Researcher: The target is a tautomerase from Pseudomonadota: MFKMMDCRVKPGNDNGRSTTSRERRMPEITVSMAEGRTDEQKAGMMRDITQALVKNLGVDADAVVIQINEAPLRHKMKGGKTFVERAAAAKK

The starting design is a 117-residue nanobody: EVQLVESGGGLVQPGGSLTLSCAASGFTTDIYMMAWYRQAPGKKRELVAYILGHGSPYYMKSVKGRFTISRDNAKNSVYLQMNSLRAEDTAVYYCAASYFEYLDPYWGQGTLVTVSS

This is the structural model for those sequences.
Amino acid sequence: MFKMMDCRVKPGNDNGRSTTSRERRMPEITVSMAEGRTDEQKAGMMRDITQALVKNLGVDADAVVIQINEAPLRHKMKGGKTFVERAAAAKK
Amino acid sequence: EVQLVESGGGLVQPGGSLTLSCAASGFTTDIYMMAWYRQAPGKKRELVAYILGHGSPYYMKSVKGRFTISRDNAKNSVYLQMNSLRAEDTAVYYCAASYFEYLDPYWGQGTLVTVSS
């Protein structure tokens, strides 16, 4: 699931010099995920996200910024338990 | 169909060593987490160690420094090297594997490790 904290598409070659904050808001995508995927998987994911925005929103690929925030399982929580604790409680 | 097959359990004296192996088949994409759990008689199943596709493995406190988990992604296999075995390590050891950190793992049938003089 993608989390978009400040993703705003700015169409077109901007007037470049606008004083409004709208023109500095390139599409920024943050992906929050657990640690443990390979670099190849993560890069492939980011490339596919970039292409989705290019195809569907008409933005320049160079305007798309993507950041991955990874967390160890001990630093992710659901329902009041870390994912390490959830793993420890797994039942067959 | 997904299958996990453990091997390598047996009877060993305190201070001894064993290597457990688990081969996974039937997964259609990369396996995110491979793990070993154990269940001693009358006790809850507990996580022993897990290993992700990348990064440092995790160990429960009582086995850290004595056990080493490793994986071979080409074979979809996970191993547990158990050294300096103690009586309290006696348990059925289960292999587990999952696609995601949400941890609905697939389970093996288990392999018995008995540490006894």

What does the site look like?

Modeller: On the target, one stretch runs from Ala34 through the Glu35 to Thr38 loop to helical Gln41. Another includes Leu73, Lys76 and Lys78, a helix bearing Phe83, Val84, Arg86, Ala87 and Ala88, and a tail from Ala90 to Lys92. Numbering is sequential along each chain, not an antibody scheme. Every structure and outcome here is a model prediction, not an experimental result.

Researcher: Where does the design with asparagine in place of Leu103, in the binder's CDR3 loop, stand relative to the start?

Modeller: Level with it in predicted binding. Neither design can be placed reliably on the target, so there are no contacts to compare. The start remains the current lead.

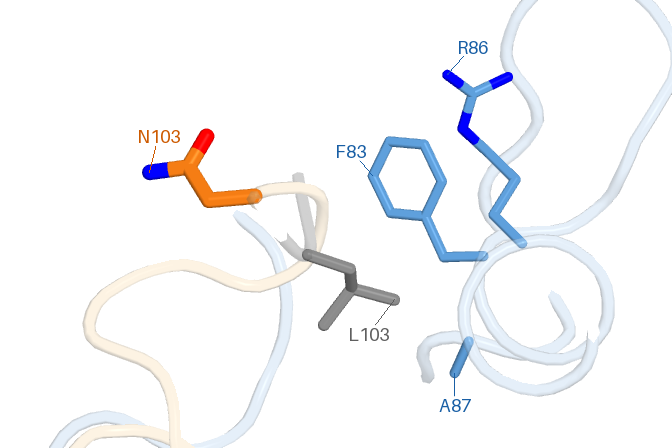
Asparagine in place of binder Leu103 near target Phe83, Arg86 and Ala87, with the old side chain gray, the new one orange and target residues blue. In every panel, a dashed line is a polar contact in that particular model; the text goes by what most predictions agree on, which may be fewer bonds.

Researcher: Is it true that serine in place of Asp30, in CDR1, would leave binding unaffected?

Modeller: No, predicted binding rises, and this becomes the current lead. The binder now takes a defined position, with Ser30 hydrogen-bonded to target Gln41. A small, neutral hydroxyl may suit this spot better than a carboxylate, which is costlier to strip of water.

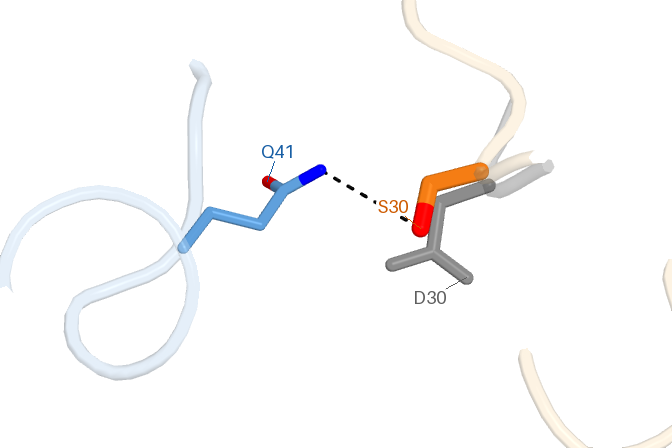
Serine in place of binder Asp30, with target Gln41.

Researcher: Any binding benefit from phenylalanine in place of Leu52, in CDR2?

Modeller: None. It's a large predicted liability. Leucine nestles against target Glu35, Gly36 and Leu73, whereas the phenylalanine design has no dependable placement. The rigid ring may be too bulky for that space.

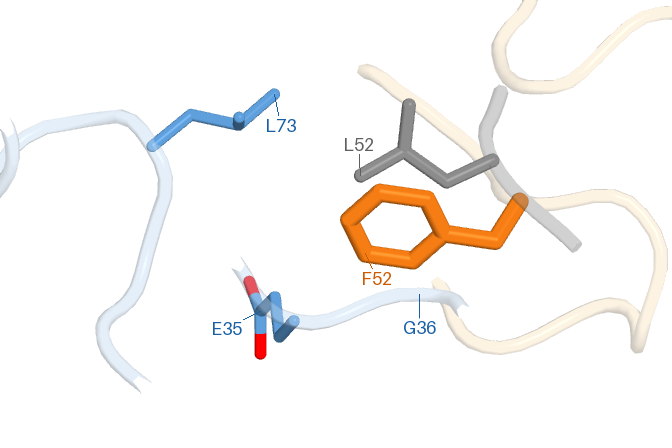
Phenylalanine in place of binder Leu52, with target Glu35, Gly36 and Leu73.

Researcher: Take tyrosine in place of Met33 in CDR1, glycine in place of Leu52, and, in CDR3, aspartate in place of Tyr102 and phenylalanine in place of Leu103. Where does that stand?

Modeller: Far behind the current lead, by prediction. In the lead, besides the Leu52 contacts, Met33 grazes target Leu73, Tyr102 rests on target Met1 and Phe83, and Leu103 meets target Arg86 and Ala87. The new design has no reliable pose, and no single mutation can be blamed.

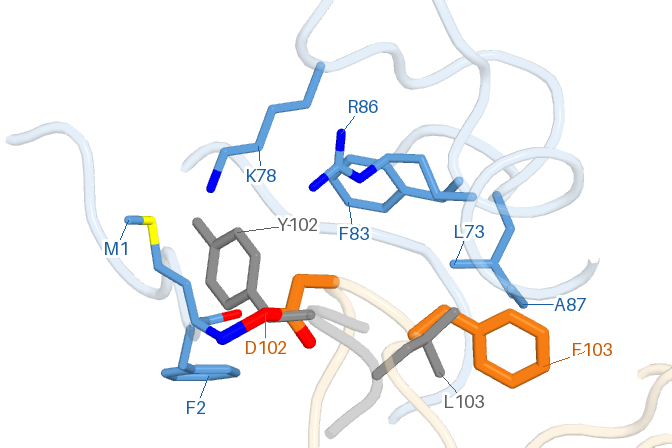
Aspartate and phenylalanine in place of binder Tyr102 and Leu103, with target Met1, Phe83, Arg86 and Ala87.

Researcher: Would isoleucine in place of Leu52 leave binding unaffected?

Modeller: No, predicted binding drops sharply, and the pose becomes uncertain. Isoleucine matches leucine in size but branches nearer the backbone, so the fit against target Glu35, Gly36 and Leu73 probably depends on shape.

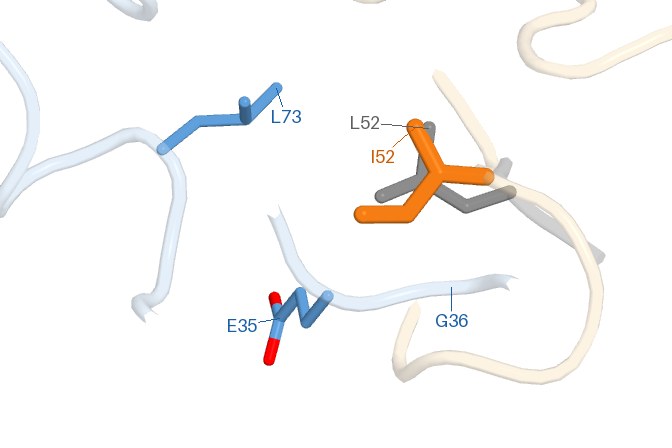
Isoleucine in place of binder Leu52, with target Glu35, Gly36 and Leu73.

Researcher: Any benefit from aspartate in place of Glu101, in CDR3?

Modeller: None, it's a predicted liability. Glutamate lies against target Ala34 and Phe83, while aspartate holds no lasting contact, perhaps because it is one carbon shorter. Binder Arg45 picks up target Ala90 and Lys91, but binder Leu103 leaves target Ala87.

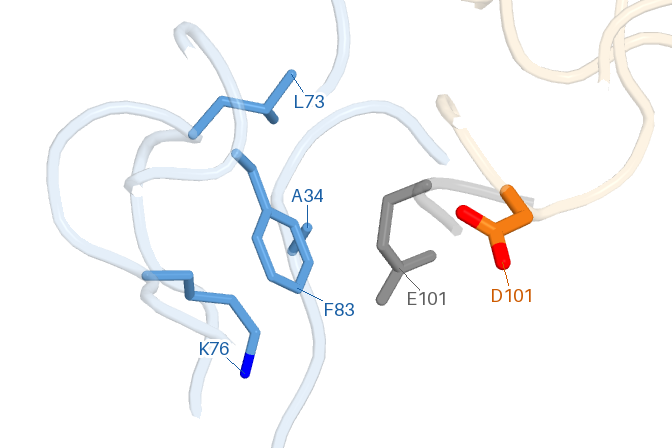
Aspartate in place of binder Glu101, with target Ala34, Leu73, Lys76 and Phe83.

Researcher: Where does asparagine in place of His54, in CDR2, put the design?

Modeller: Far ahead in predicted binding, making it the current lead. Both residues touch target Gly36 and share a backbone hydrogen bond with it, so local contacts don't explain the gain. Elsewhere, binder Met33 gains target Ala87 and binder Glu101 gains target Leu73, while binder Leu47 and Leu103 lose contacts on the target helix.

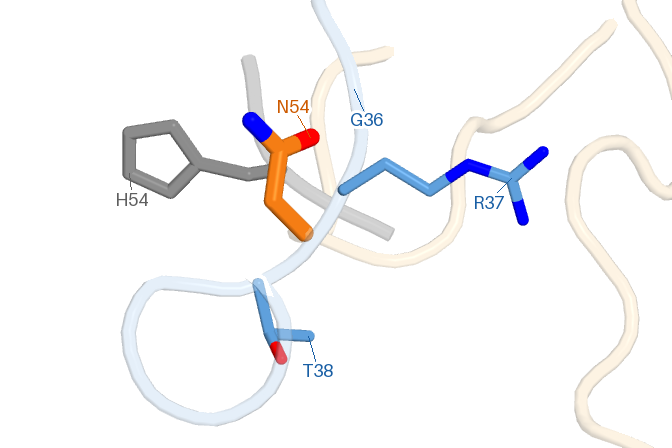
Asparagine in place of binder His54, with target Gly36, Arg37 and Thr38.

Researcher: Is binding unaffected by glutamate in place of Ser30?

Modeller: No, it is expected to drop. Serine's hydrogen bond to target Gln41 gives way to a glancing contact. Both acidic residues have now trailed serine, which suggests a preference for something small and neutral.

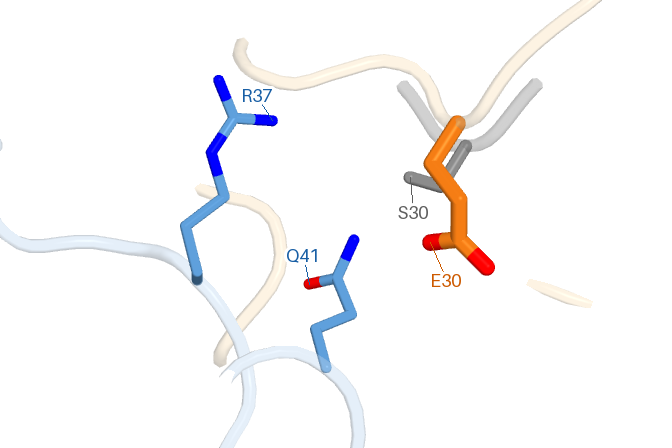
Glutamate in place of binder Ser30, with target Arg37 and Gln41.

Researcher: Any benefit from alanine in place of Leu52 and glutamine in place of Gly53 in CDR2, with aspartates in place of Phe100 and Tyr102 in CDR3?

Modeller: None. The set is a predicted liability. Gln53 adds hydrogen bonds to target Arg37 and Gln41, and Asp102 trades target Phe83 for salt bridges to Lys78 and Arg86. Position 100 only brushes target Arg37 either way. But Ala52 keeps just Gly36 of leucine's target partners, and binder Met33 and Tyr50 leave target Ala87. The lost packing may outweigh the polar gains.

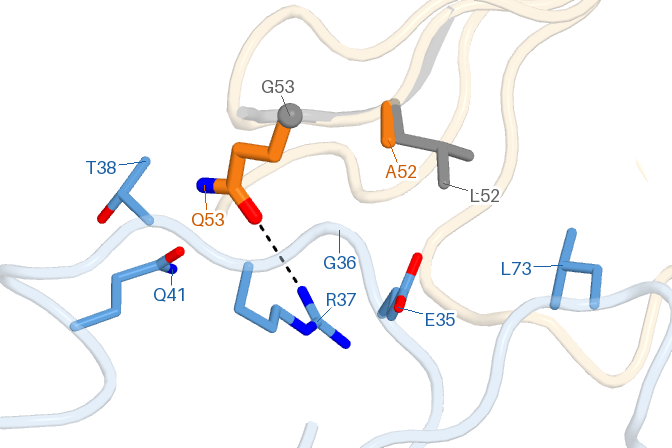
Glutamine and alanine in place of binder Gly53 and Leu52, with target Glu35, Gly36, Arg37, Gln41 and Leu73.

Researcher: Where does a design stand with glutamine in place of Gly53, aspartates in place of Phe100 and Tyr102, and tyrosine in place of Leu103?

Modeller: Ahead in predicted binding, so all four mutations enter the current lead. Gln53 and Asp102 make those same hydrogen bonds and salt bridges, now with Leu52 intact, and Asp100 stays peripheral. Tyr103 lies on target Ala87 and Ala90, where leucine had no stable contact. An acid plausibly suits the target's basic Lys78 and Arg86, but the credit belongs to the set.

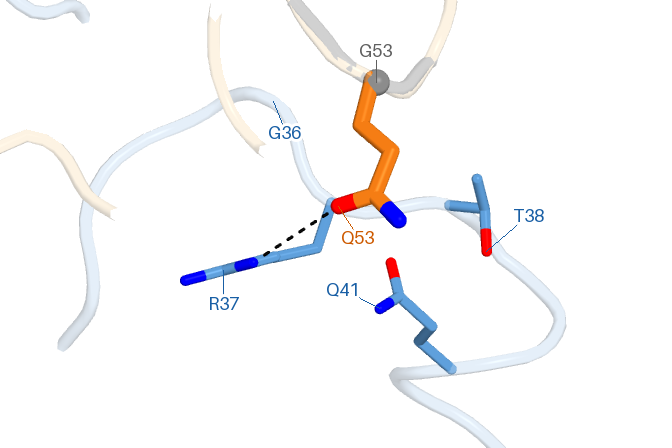
Glutamine in place of binder Gly53, with target Gly36, Arg37, Thr38 and Gln41.

Researcher: Is it true that threonine in place of Gln53 would leave binding unaffected?

Modeller: Yes, essentially unaffected in the prediction, and glutamine stays. Threonine keeps the backbone bond to target Gly36 and leans on Thr38, giving up the hydrogen bonds to Arg37 and Gln41. Those bonds therefore seem replaceable.

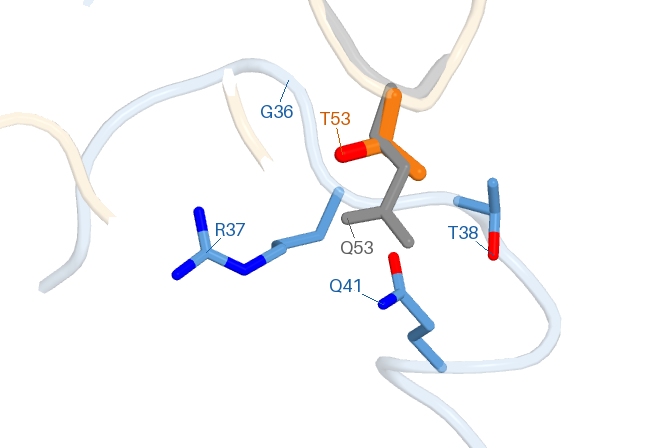
Threonine in place of binder Gln53, with target Gly36, Arg37, Thr38 and Gln41.

Researcher: Any benefit from phenylalanine in place of Tyr58, in CDR2?

Modeller: No predicted benefit, no harm, so tyrosine stays. Either ring sits against target Val84, suggesting that the hydroxyl adds little.

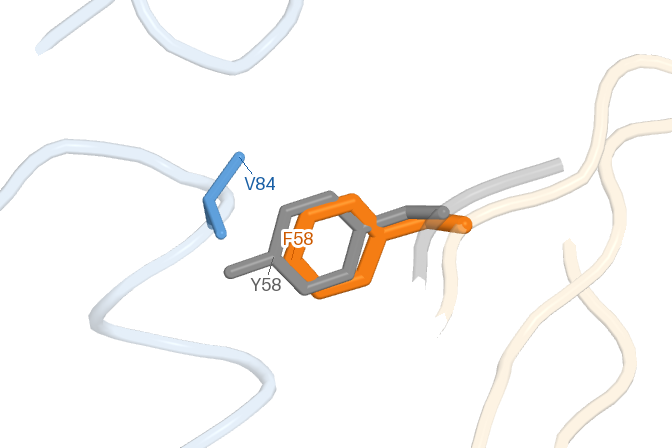
Phenylalanine in place of binder Tyr58, with target Val84.

Researcher: How does a design compare with arginine in place of Ser30, asparagine in place of Leu52, arginine in place of CDR3's Tyr99 and aspartate in place of Glu101?

Modeller: It is predicted to fall far behind the current lead, with no trustworthy pose. The mutations put at risk Ser30's bond to target Gln41, the Leu52 packing, Tyr99's backbone bond to target Arg37, and the salt bridge Glu101 now makes with target Lys76. Their effects can't be separated.

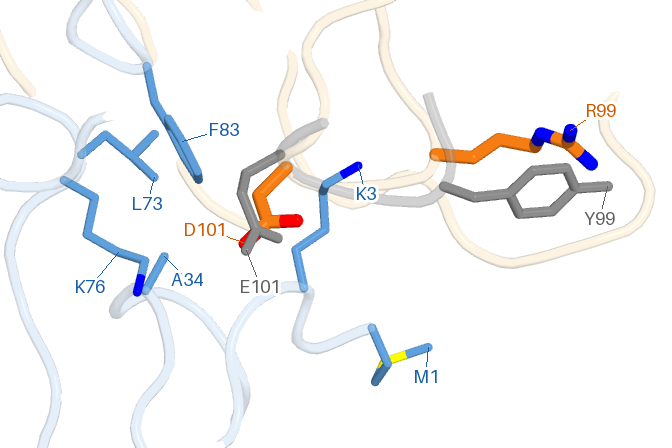
Aspartate and arginine in place of binder Glu101 and Tyr99, with target Ala34, Leu73, Lys76 and Phe83.

Researcher: Would binding be unaffected by aspartate in place of Ser30, glycine in place of Asn54, aspartate in place of Glu101 and phenylalanine in place of CDR3's Pro105?

Modeller: No, modelled binding drops. Asp30 still bonds to target Gln41, so that bond alone can't explain serine's earlier advantage. Gly54 keeps only the backbone bond to target Gly36, and Phe105 settles onto target Ala90. Asp101 retains just target Phe83, and the salt bridges to target Lys76, Lys78 and Arg86 all vanish, which may account for the drop.

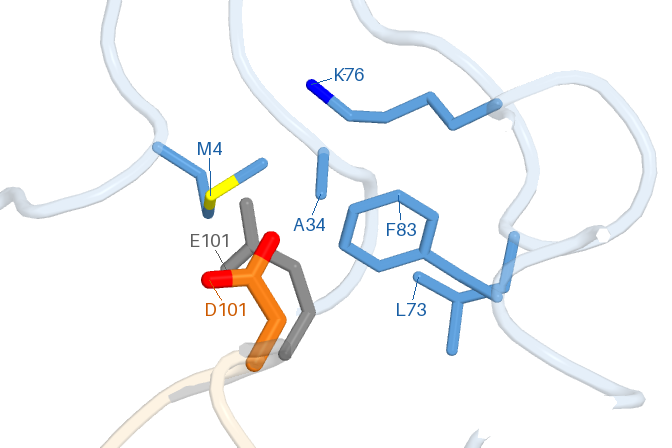
Aspartate in place of binder Glu101, with target Ala34, Leu73, Lys76 and Phe83.

Researcher: Any benefit from leucine in place of Tyr32, in CDR1?

Modeller: None. It's a computed liability. Leucine still covers target Gly36 and Arg37, but lacks tyrosine's hydrogen bond to the target's Glu35 backbone. That bond probably matters, and a new one from binder Ser30 to target Arg37 doesn't appear to compensate.

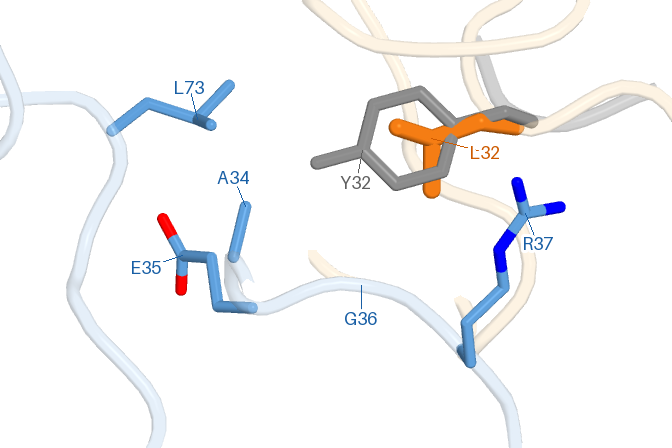
Leucine in place of binder Tyr32, with target Glu35, Gly36 and Arg37.

Researcher: Where does alanine in place of Leu52 stand on its own?

Modeller: Far behind the current lead in predicted binding. Alanine touches target Gly36 but no longer reaches Glu35 or Leu73, and framework contacts with target Lys92 also go. This supports the idea that Ala52 held back the earlier combination containing it.

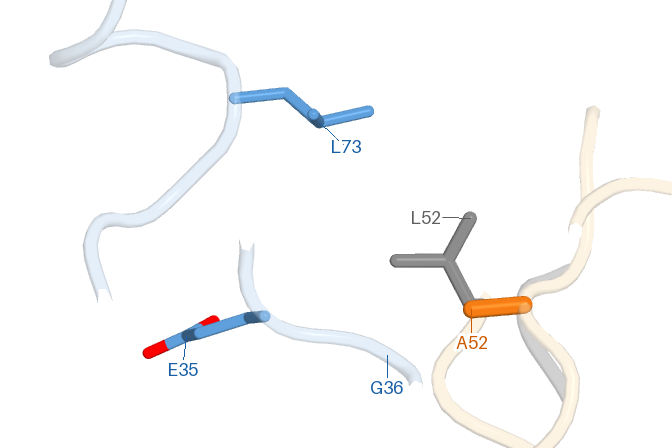
Alanine in place of binder Leu52, with target Glu35, Gly36 and Leu73.

Researcher: Is it true that phenylalanine in place of Tyr103 would leave binding unaffected?

Modeller: Yes, predicted binding is essentially the same, and tyrosine is kept. Both rings lie across target Ala87 and Ala90, small nonpolar side chains that seem to have no use for the hydroxyl.

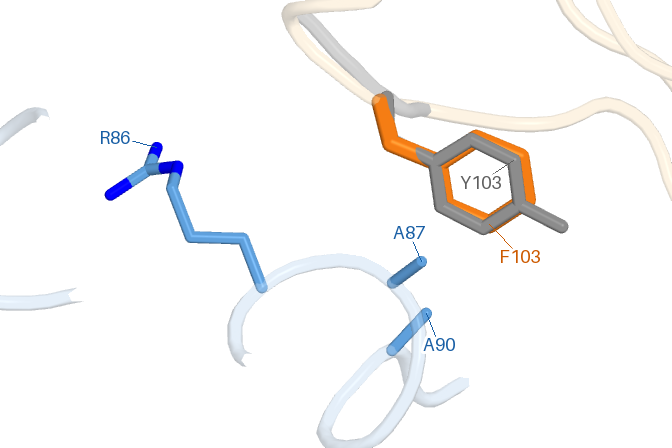
Phenylalanine in place of binder Tyr103, with target Arg86, Ala87 and Ala90.

Researcher: Any benefit from leucine in place of Pro105?

Modeller: Neither benefit nor harm is predicted, so proline remains. Leucine presses on target Ala90, which proline only skims, and binder Tyr103 gains target Phe83 and Arg86. However, binder Tyr37, Glu101 and Asp102 lose packing against target Ala90, Leu73 and Lys78 respectively, so the changes may cancel.

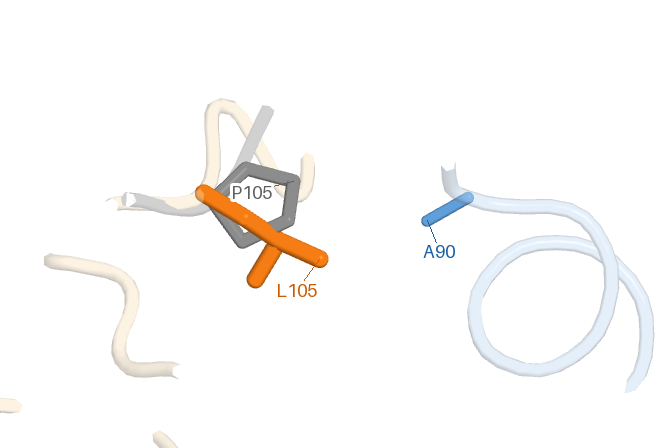
Leucine in place of binder Pro105, with target Ala90.

Researcher: Where does a design stand with tryptophans in place of Ser30 and Tyr32, valine in place of Met33 and isoleucine in place of Pro105?

Modeller: Far behind the current lead, as modelled. Trp30 touches target Gln41 without serine's hydrogen bond. Trp32 keeps the bond to target Glu35 but shifts from Gly36 toward Leu73. Val33 loses methionine's faint contacts, and Ile105, like proline, hardly reaches target Ala90. Binder Leu52 and Glu101 both lose target Leu73, perhaps through crowding, though no mutation is isolated.

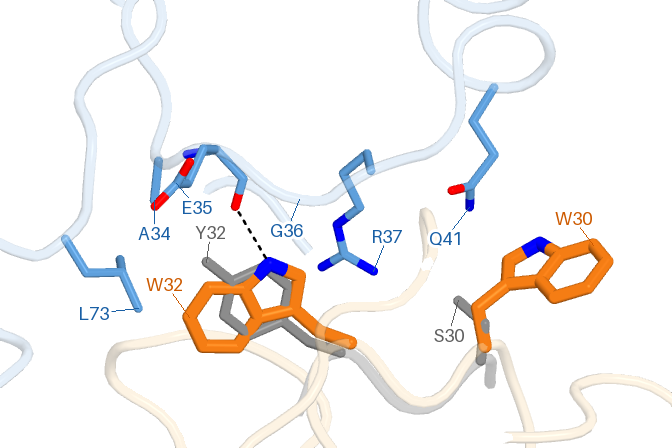
Tryptophans in place of binder Tyr32 and Ser30, with target Glu35, Gly36, Arg37, Gln41 and Leu73.

Researcher: Which design is best overall?

Modeller: The one carrying Ser30, Gln53, Asn54, Asp100, Asp102 and Tyr103. It is predicted to bind far better than the start, with a confidently modelled interface. Its sequence is: EVQLVESGGGLVQPGGSLTLSCAASGFTTSIYMMAWYRQAPGKKRELVAYILQNGSPYYMKSVKGRFTISRDNAKNSVYLQMNSLRAEDTAVYYCAASYDEDYDPYWGQGTLVTVSS

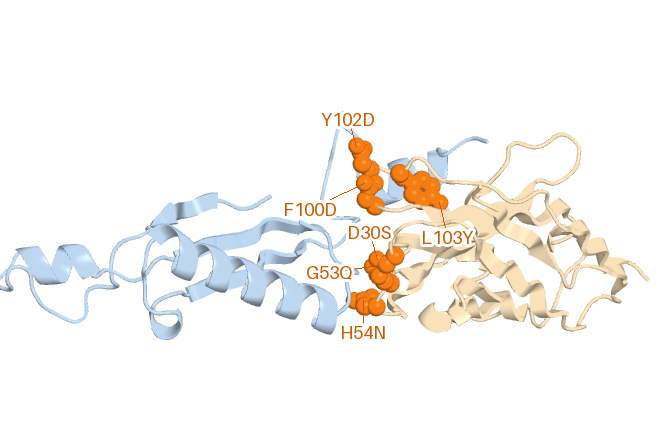
The whole final complex, with the target pale blue, the binder pale orange and side chains that differ from the start as orange spheres.

Researcher: So what does this target want from a binder?

Modeller: The predictions favor a close fit around the target's Glu35 to Arg37 loop and Leu73. On the binder, that means leucine at 52, a tyrosine at 32 that hydrogen-bonds to the loop's backbone, asparagine over histidine at 54, and a small, neutral serine at 30 facing target Gln41.

In CDR3, they favor glutamate at 101, long enough to reach target Ala34, Leu73 and Lys76 as well as Phe83. Aspartate at 102, facing target Lys78 and Arg86, and an aromatic ring at 103 also feature, though their benefit appears only within a group of mutations. Binder framework residues Tyr37, Arg45, Leu47, Trp107 and Gly108 meet the target's last helix and tail, but their preferences are untested.

The binder tolerates threonine at 53, phenylalanine at 58 or 103, and leucine at 105. The predictions argue against an acid at 30, leucine at 32, a shorter side chain at 101 and, above all, anything smaller, bulkier or differently branched than leucine at 52.